Minibinder design against a DUF922 domain-containing protein

The target was a DUF922 domain-containing protein from Comamonadaceae.

Target sequence (possibly one domain of the protein): MANRPTGKPGHAACVLAWAALALAPVDSARADTARPDVSDPGQFRCQGRNPFSGAPDGPVEKQDESGYWPYAAFFVDPVLGTPTIVYGPRFRTLDPLMQAFIRRHECQHANGVRDEITANCMALVHMRAQGLTTRQEAHLQHWHQAEGRLDPQYGGSGAMFWERTLRCAAGLR

Starting binder sequence: MSFKEKLAKALEGSSEEEKKEILRKTARRSKEYSSISDLSALIKAFADSIEKYFGIDKEKVLEIVKE

The two are predicted to dock like this:
């Protein structure tokens, strides 16, 4: 039987610790009218096919007040067969940049990526392609590094999770 | 036929031992396709859905699928 100290949930524990850093200022691009802000919710819609029905609309996205996941998860309902990205009670407390990153991360799970480093890596690459700034990327780094301990699928710590994310991203073309 | 309809038919015609195995197989499928970042949370969400749609007690479902 698994014995769990505090910080038990894998990426949920990461996300919980990250909430403490979510209050840090994000890139203020007030005068930038030439390029969409990557943190704008309208800059990303999760696309894909339902693995059971083949429908092209991607996963359902909904709020989940159960408290099982404080920030987010990808869950396939066993009765309905509906792939769903669920957003927990603390998701709306996150700054827009972290919300944007987490939505892309969970979308990778919705498209069949099971590995946490790979999902994180592909989320980062996607945001870079949409114009993620150096200041915004530093914000993501600080968010990850705030978590001292993570499960092995994340590399054991927030710092290691981010280092492995960067290594994976450097290997993608 | 929907997942709900398929599962309902399988449970309807099954003994109690067969129902347990169906639930275990269904939980494994849910785990295979879902994020596995917190297995305990996933199993709880699974049990909630089974209770909601089939009326099987959540705690009973949890005991069956922890195996």
């Amino acid at each position: 039987m698994a014995n769990r100290p505090t910080g038990k949930p894998g990426h949920a524990a990461c996300v919980l610790a990250w909430a403490a850093l979510a209050l840090a200022p994000v890139d203020s691009a007030r005068a930038d009218t030439a390029r969409p802000d990557v943190s704008d919710p309208g800059q990303f819609r999760c696309q894909g096919r339902n693995p059971f029905s083949g429908a092209p609309d991607g996963p359902v996205e909904k709020q989940d007040e159960s408290g099982y996941w404080p920030y987010a998860a990808f869950f396939v309902d066993p009765v309905l067969g509906t792939p769903t990205i669920v957003y927990g009670p603390r998701f709306r407390t996150l700054d827009p940049l972290m919300q944007a990153f987490i939505r892309r991360h969970e979308c990778q799970h919705a498209n069949g990526v099971r590995d946490e480093i790979t999902a994180n890596c592909m989320a980062l690459v996607h945001m870079r392609a949409q114009g993620l700034t150096t200041r915004q990327e530093a914000h993501l780094q600080h968010w990850h590094q705030a978590e001292g301990r993570l499960d092995p699928q994340y590399g054991g710590s927030g710092a290691m999770f981010w280092e492995r994310t960067l290594r994976c991203a450097a290997g993608l073309r | 036929m929907s997942f709900k309809e398929k599962l309902a038919k399988a449970l309807e015609g099954s003994s109690e031992e067969e129902k347990k195995e169906i639930l275990r197989k269904t939980a494994r499928r849910s785990k295979e396709y879902s994020s596995i970042s917190d297995l305990s949370a996933l199993i709880k969400a699974f049990a909630d859905s089974i209770e909601k749609y089939f009326g099987i007690d959540k705690e009973k479902v949890l005991e069956i699928v922890k195996e």

Every structure here was predicted, and every binding outcome was inferred from those predictions rather than measured.

Round 1. Mutating binder leucine 7 to isoleucine, alanine 41 to tryptophan and lysine 44 to tryptophan was disfavored by the calculation. Ala41 had rested against target Tyr68 and Trp69, and Lys44 against Tyr68, while Leu7 grazed target Pro78 and Val79. The variant could not be placed reliably. Two bulky indoles may have crowded the target's aromatic pair, but neither was tested alone. The starting binder remained the working design.

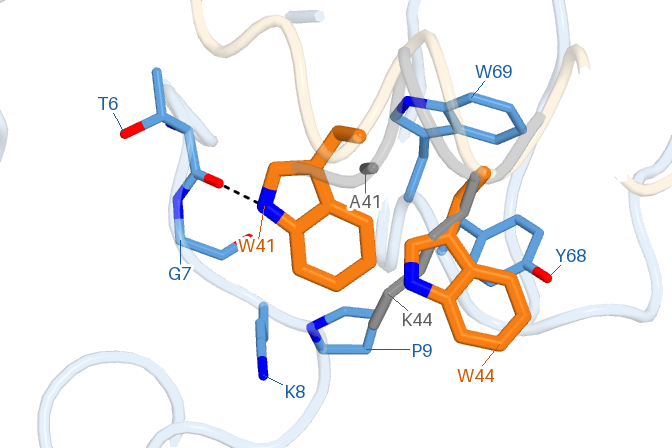
Alanine 41 and lysine 44 to tryptophan near target Tyr68 and Trp69, with old side chains gray, new ones orange and target residues blue. Throughout, dashed lines are the polar contacts of just the one model drawn; a bond that most other predictions lack is treated as absent in the text.

Round 2. With phenylalanine 3 to serine, glutamate 32 to aspartate and serine 49 to asparagine, the binder ranked worse. Phe3 had covered target Phe52, Leu80 and Gly81, Ser49 had hydrogen-bonded to target Asp77, and Glu32 had only brushed target Arg114. Lost nonpolar surface was a plausible cause, though no dependable pose emerged to support it.

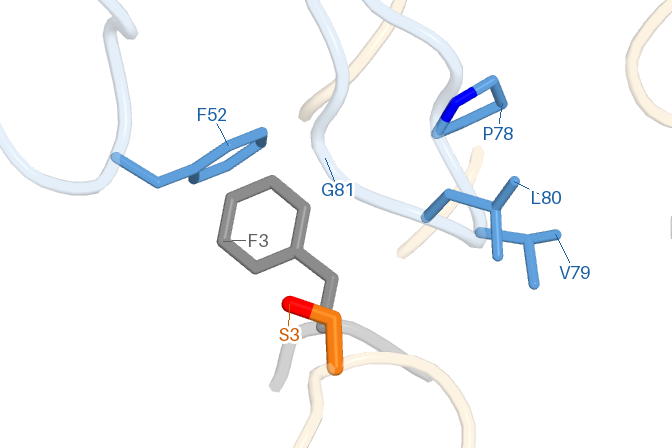
Phenylalanine 3 to serine, with target Phe52, Leu80 and Gly81.

Round 3. Leucine 7 to alanine and serine 49 to glutamate left predicted binding about the same. Glu49 formed a salt bridge with target Lys62, replacing the serine's contacts with target Asp77 and Pro78. The binder shifted, its Thr26 gaining a hydrogen bond to the Pro78 backbone and its Lys4 losing one to target Val79. Gains and losses may have cancelled, and neither mutation was kept.

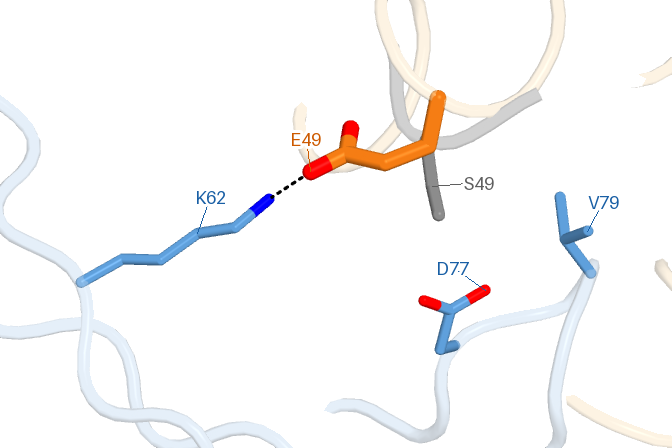
Serine 49 to glutamate near target Lys62 and Asp77, with the old binder laid onto the new pose.

Round 4. Serine 30 to threonine gave a binder predicted to bind far more tightly. Ser30, in helix 2, had hydrogen-bonded to the backbone of target Val76, whereas Thr30 nestled against target Phe75 and Pro78. The added methyl group probably suited this nonpolar patch, although binder Ala41 lost touch with target Trp69. The variant became the working design.

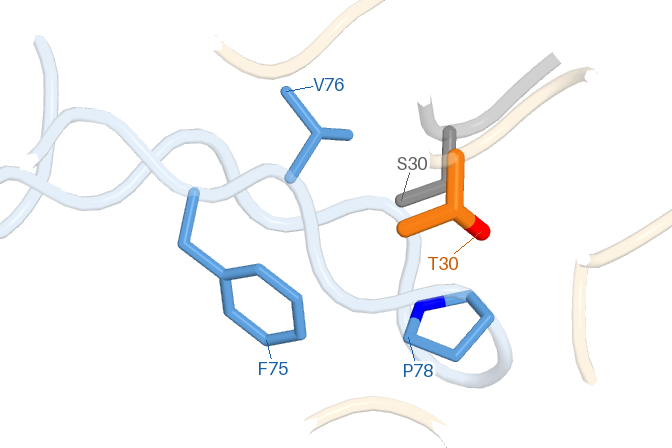
Serine 30 to threonine, with target Phe75, Val76 and Pro78.

Round 5. The predicted effect of serine 35 to valine and isoleucine 36 to valine, both in the binder's central loop, was neutral. Val35 retained the backbone hydrogen bond with target Phe74 and traded the serine's bond to target His109 for added packing against Phe74 and Arg114. The shorter Val36 still met target Trp69 but no longer Phe75. The exchange appeared even and was not adopted.

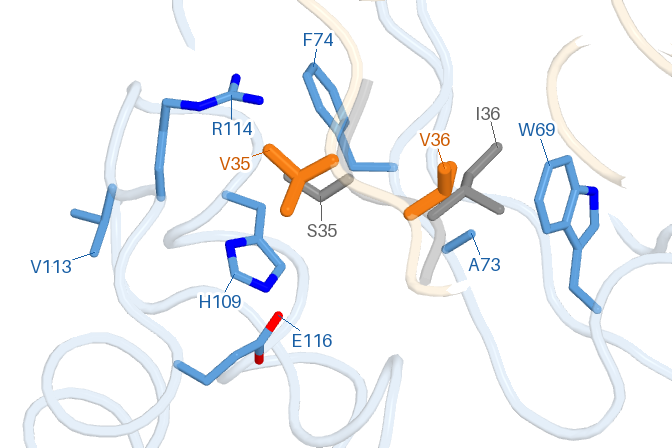
Serine 35 and isoleucine 36 to valine, with target Trp69, Phe74, His109 and Arg114.

Round 6. Lysine 31 to arginine with phenylalanine 46 to histidine was computed to be strongly unfavorable. Binder Lys31 had made no consistent contact, while Phe46, in helix 3, had leaned on target Pro78. A more polar ring may have weakened that packing or the binder's own core, but the variant's pose was too uncertain to tell.

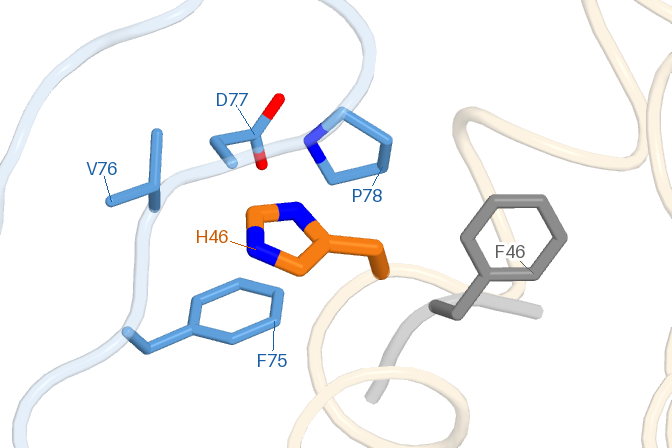
Phenylalanine 46 to histidine near target Phe75 and Pro78, with the variant laid onto the earlier design's pose.

Round 7. After leucine 7 to tyrosine and isoleucine 50 to histidine, the binder was predicted to bind more weakly. Both old residues had only skimmed the target; both new ones pressed against its Val79, and His50 also reached Pro78. However, binder Lys4 lost its backbone hydrogen bond with Val79, and binder Thr30 and Tyr33 parted from target Pro78 and Val76, respectively. The rings may have displaced more useful contacts than they added.

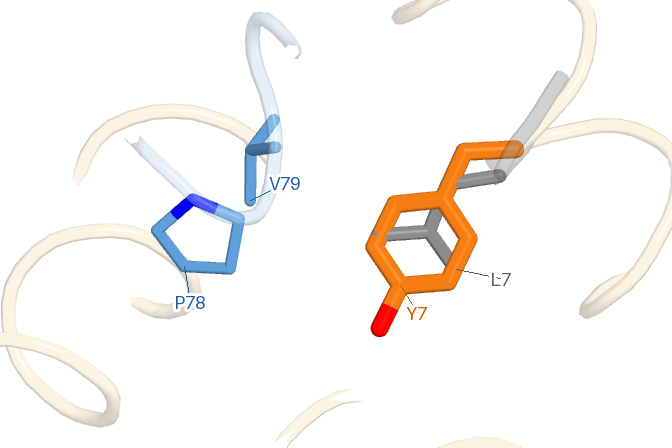
Leucine 7 to tyrosine near target Pro78 and Val79, with the old binder laid onto the new pose.

Round 8. Phenylalanine 54 to asparagine ranked far worse. The phenyl ring, in helix 3, had lain against target Val79, while the small polar amide found no lasting partner. Hydrogen bonds from binder Ser35 to target His109 and from binder Lys58 to target Tyr68 also disappeared. This single mutation suggested that position 54 needed a hydrophobic side chain.

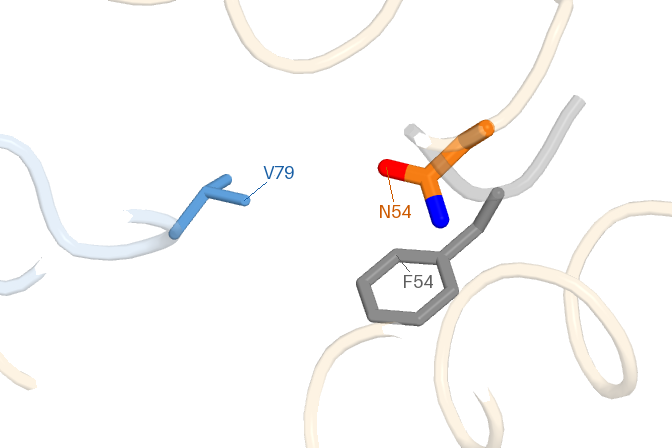
Phenylalanine 54 to asparagine, with target Val79.

Round 9. Serine 37 to leucine had a large negative predicted effect. This loop serine had sat at the fringe of target Gln153 and Tyr154, and leucine made fuller contact with Gln153. Nearby, binder Ser35 gained contacts with target Phe74 but lost its hydrogen bond to target His109. The loop may have been disturbed, though these modest changes did not explain so large a drop.

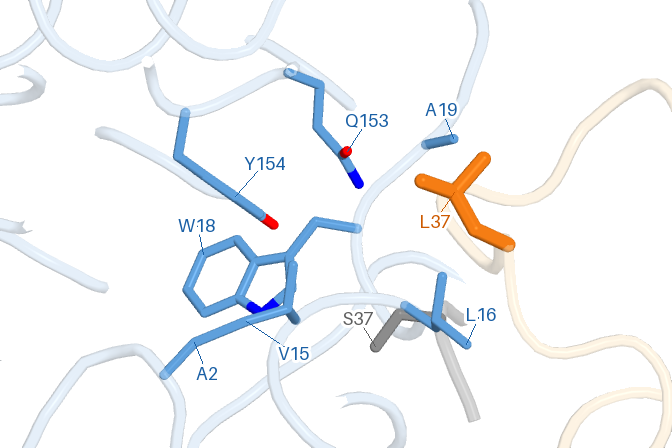
Serine 37 to leucine, with target Gln153 and Tyr154.

Round 10. The calculation strongly disfavored alanine 41 to lysine combined with alanine 45 to methionine. Both alanines, in helix 3, had fitted against target Tyr68, with Ala45 also touching target Trp69 and Phe75. No trustworthy complex was obtained. As in round 1, larger side chains probably lacked room against these aromatic rings.

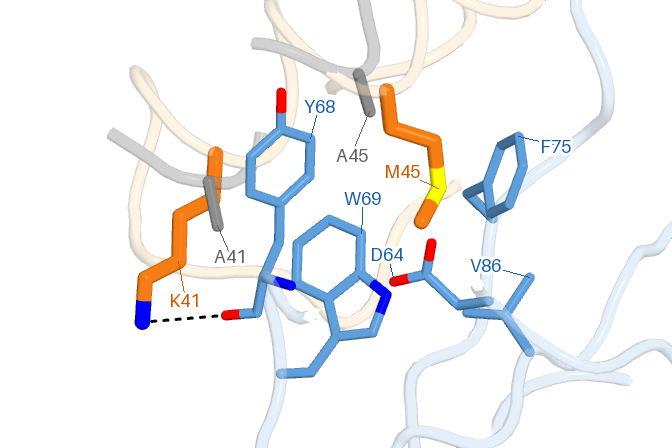
Alanine 41 to lysine and alanine 45 to methionine, with target Tyr68, Trp69 and Phe75.

Round 11. A variant carrying serine 37 to threonine and lysine 58 to tyrosine was predicted to bind much more weakly. Ser37 had lightly touched target Gln153 and Tyr154, and Lys58, in helix 4, had hydrogen-bonded to target Tyr68. The variant's placement was uncertain, so neither mutation could be singled out.

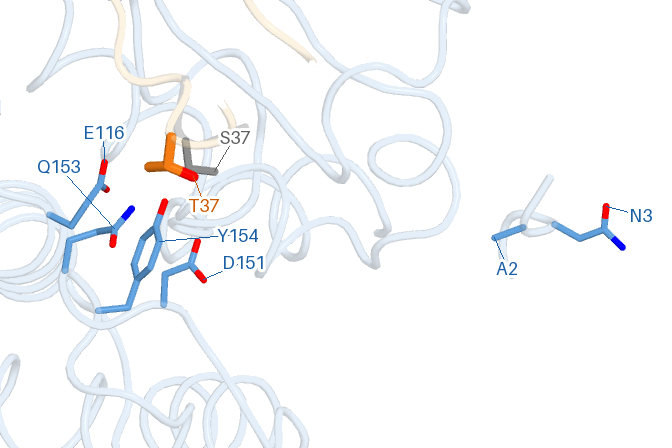
Serine 37 to threonine, with target Glu116, Gln153 and Tyr154.

Round 12. Phenylalanine 3 to arginine with phenylalanine 54 to leucine was computed to be favorable. Phe3 had contacted target Phe52, Leu80 and Gly81, whereas Arg3 lay along Val79 and Leu80, as arginine's long aliphatic stem allows. Leu54 preserved the Val79 contact that asparagine had lost, consistent with a need for nonpolar rather than specifically aromatic character. Binder Leu7 also settled against Val79. Both mutations joined Thr30 in the working design.

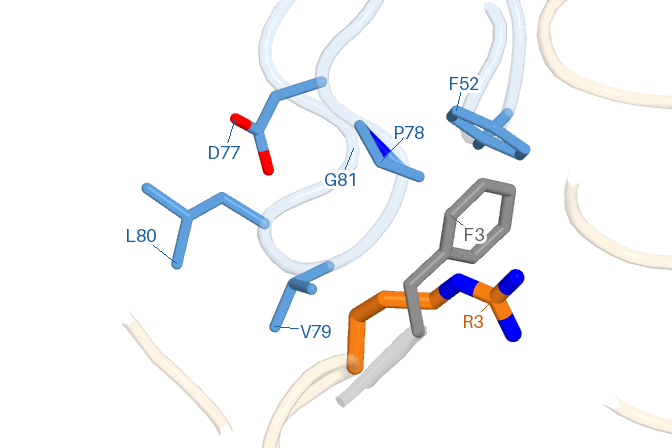
Phenylalanine 3 to arginine, with target Phe52, Val79 and Leu80.

Round 13. Arginine 29 to glutamate and serine 37 to proline ranked better. Position 29 still only grazed target Phe52, and Pro37 stayed at the edge of target Gln153 and Tyr154, now also near Glu116. Binder Lys31 gained a backbone hydrogen bond to target Arg114. Proline may have stiffened the loop usefully, but the charge reversal at 29 could also have contributed. Both were carried forward.

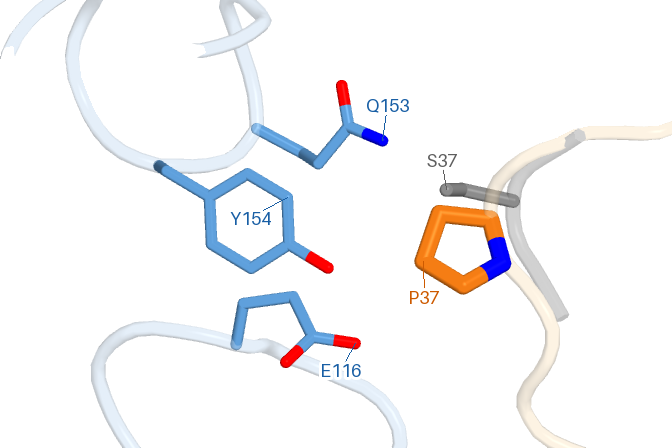
Serine 37 to proline, with target Glu116, Gln153 and Tyr154.

Round 14. For leucine 7 to lysine with glutamate 29 to phenylalanine, the predicted effect was strongly negative. Leu7 had been seated against target Val79, while Glu29 had scarcely reached target Phe52. Putting a charge beside Val79 may have been costly, although without a reliable pose this remained a guess.

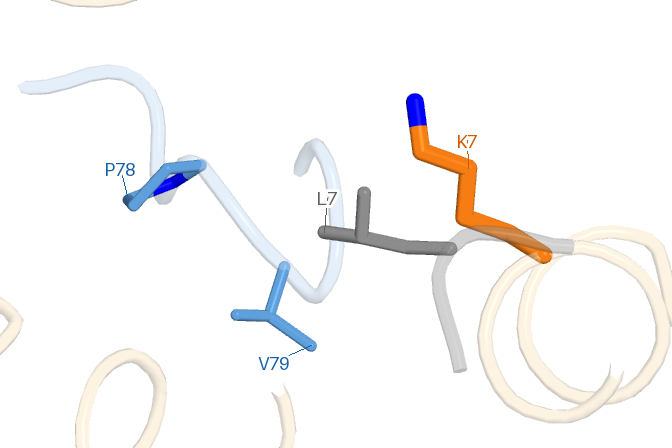
Leucine 7 to lysine near target Pro78 and Val79, with the variant laid onto the earlier design's pose.

Round 15. Serine 35 to asparagine, isoleucine 36 to valine and leucine 42 to phenylalanine ranked about level with the working design. Asn35 reproduced the serine's hydrogen bonds with target Phe74 and His109, Val36 kept target Trp69 and Phe75 but not Ala73, and Phe42 met Phe75 as leucine had. Binder Thr30 lost Phe75 and binder Lys31 lost its bond to target Arg114, at no apparent net cost. The mutations were set aside.

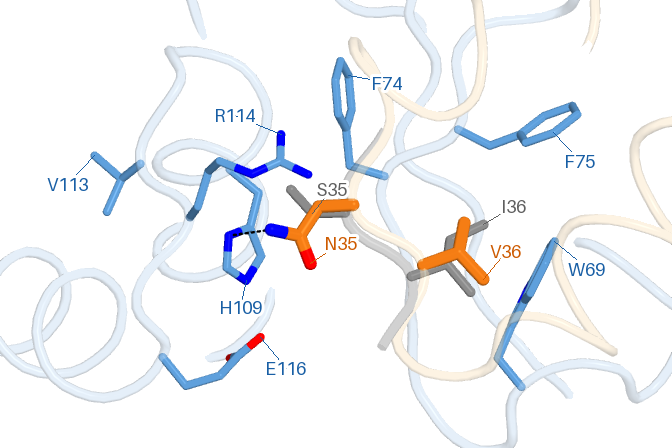
Serine 35 to asparagine and isoleucine 36 to valine, with target Trp69, Phe74, Phe75 and His109.

Round 16. Tyrosine 33 to valine, serine 35 to valine and isoleucine 36 to valine were together favored by the calculation. Val33 kept the tyrosine's contacts with target Pro51, Phe52 and Val76, and Val35 swapped the hydrogen bond to target His109 for packing against Arg114. Binder Pro37 now fitted against target Trp69 and Ala73, and the backbone of binder Asp38 bonded to Trp69, while binder Thr30, Ser34 and Val36 left target Phe75 and Thr30 also left Pro78. The loop pair had been neutral in round 5, hinting at a role for Val33, though that test used an earlier design. All three entered the working design.

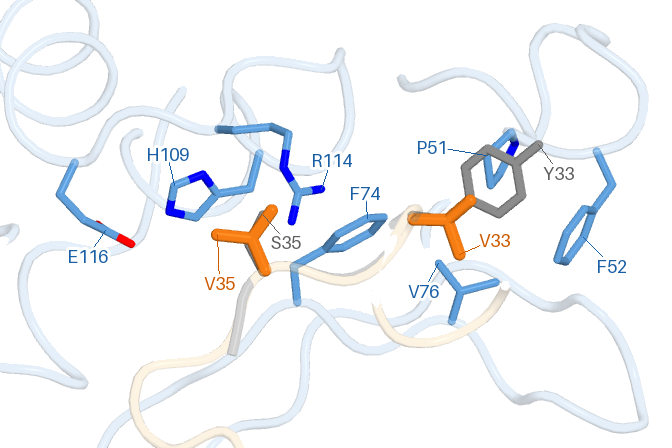
Tyrosine 33 and serine 35 to valine, with target Pro51, Phe52, Val76, His109 and Arg114.

Round 17. Aspartate 48 to arginine made little difference to predicted binding. Arg48 stayed against target Tyr68 and formed a salt bridge with target Asp64, but the hydrogen bonds to Tyr68 from binder Asp48 and Lys58 were lost. The new ion pair seemingly only offset them, and Asp48 was retained.

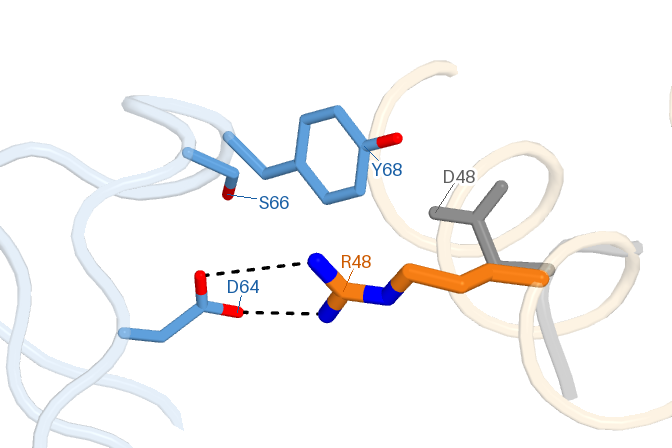
Aspartate 48 to arginine, with target Asp64, Ser66 and Tyr68.

Round 18. Proline 37 to lysine with alanine 45 to aspartate was computed to be unfavorable. Lys37 gave up the proline's packing against target Trp69 and Ala73 for glancing contacts with Asp151, Gln153 and Tyr154. Asp45 hydrogen-bonded to Trp69, but binder Asp38 lost its backbone bond to that residue. A looser loop or a carboxylate among aromatic rings could each have been responsible.

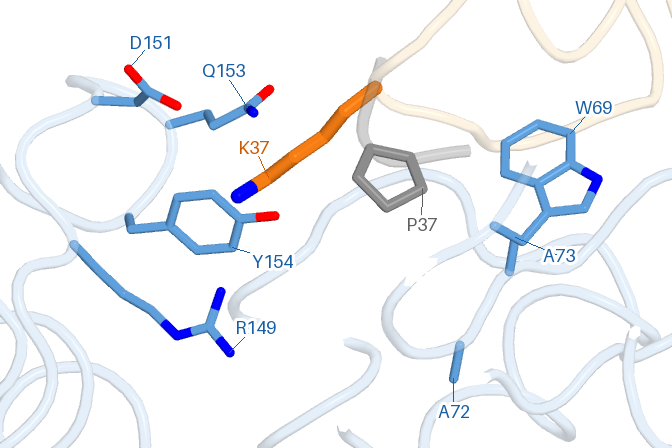
Proline 37 to lysine, with target Trp69, Ala73, Asp151, Gln153 and Tyr154.

The working design from round 16 was the best overall, ranking far better than the start, with a confidently predicted interface. It differed from the start by Arg3, Glu29, Thr30, Val33, Val35, Val36, Pro37 and Leu54.

Final binder sequence: MSRKEKLAKALEGSSEEEKKEILRKTARETKEVSVVPDLSALIKAFADSIEKYLGIDKEKVLEIVKE

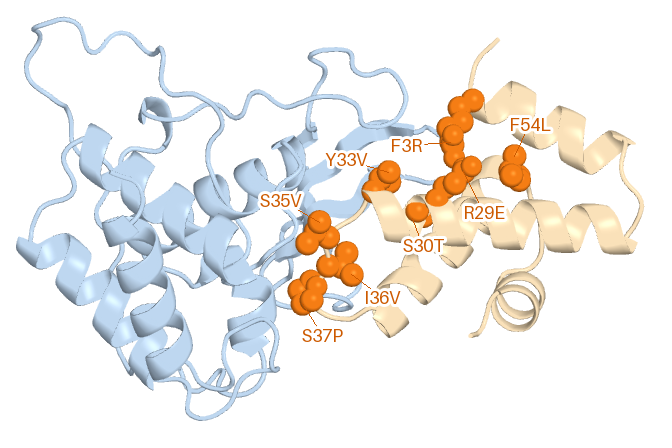
The whole final complex, with the target pale blue, the binder pale orange and side chains that differ from the start as orange spheres.

The predictions favored nonpolar cover for target Pro78, Val79 and Leu80, supplied by binder Phe46, Tyr53 and a hydrophobic residue at 54, with hydrogen bonds from the Lys4 backbone to target Val79 and from Ser49 to target Asp77. Against target Tyr68, Trp69 and Phe75, they favored alanines at binder positions 41 and 45, flanked by leucine or phenylalanine at 42, while binder Asp48 and Lys58 bonded to Tyr68.

Threonine at binder position 30 was the only gain traced to a single mutation, although its initial packing did not persist in the final model. The preferred stretch after it had valines at 33, 35 and 36 and proline at 37, with backbone hydrogen bonds to target Phe74, Arg114 and Trp69.

The calculations most clearly disfavored asparagine at binder position 54 and leucine at 37. On the weaker evidence of combined mutations, they also argued against bulky or charged residues at 41 and 45, serine at 3, lysine or tyrosine at 7, and histidine at 46 or 50. New salt bridges from positions 48 and 49 brought no predicted gain.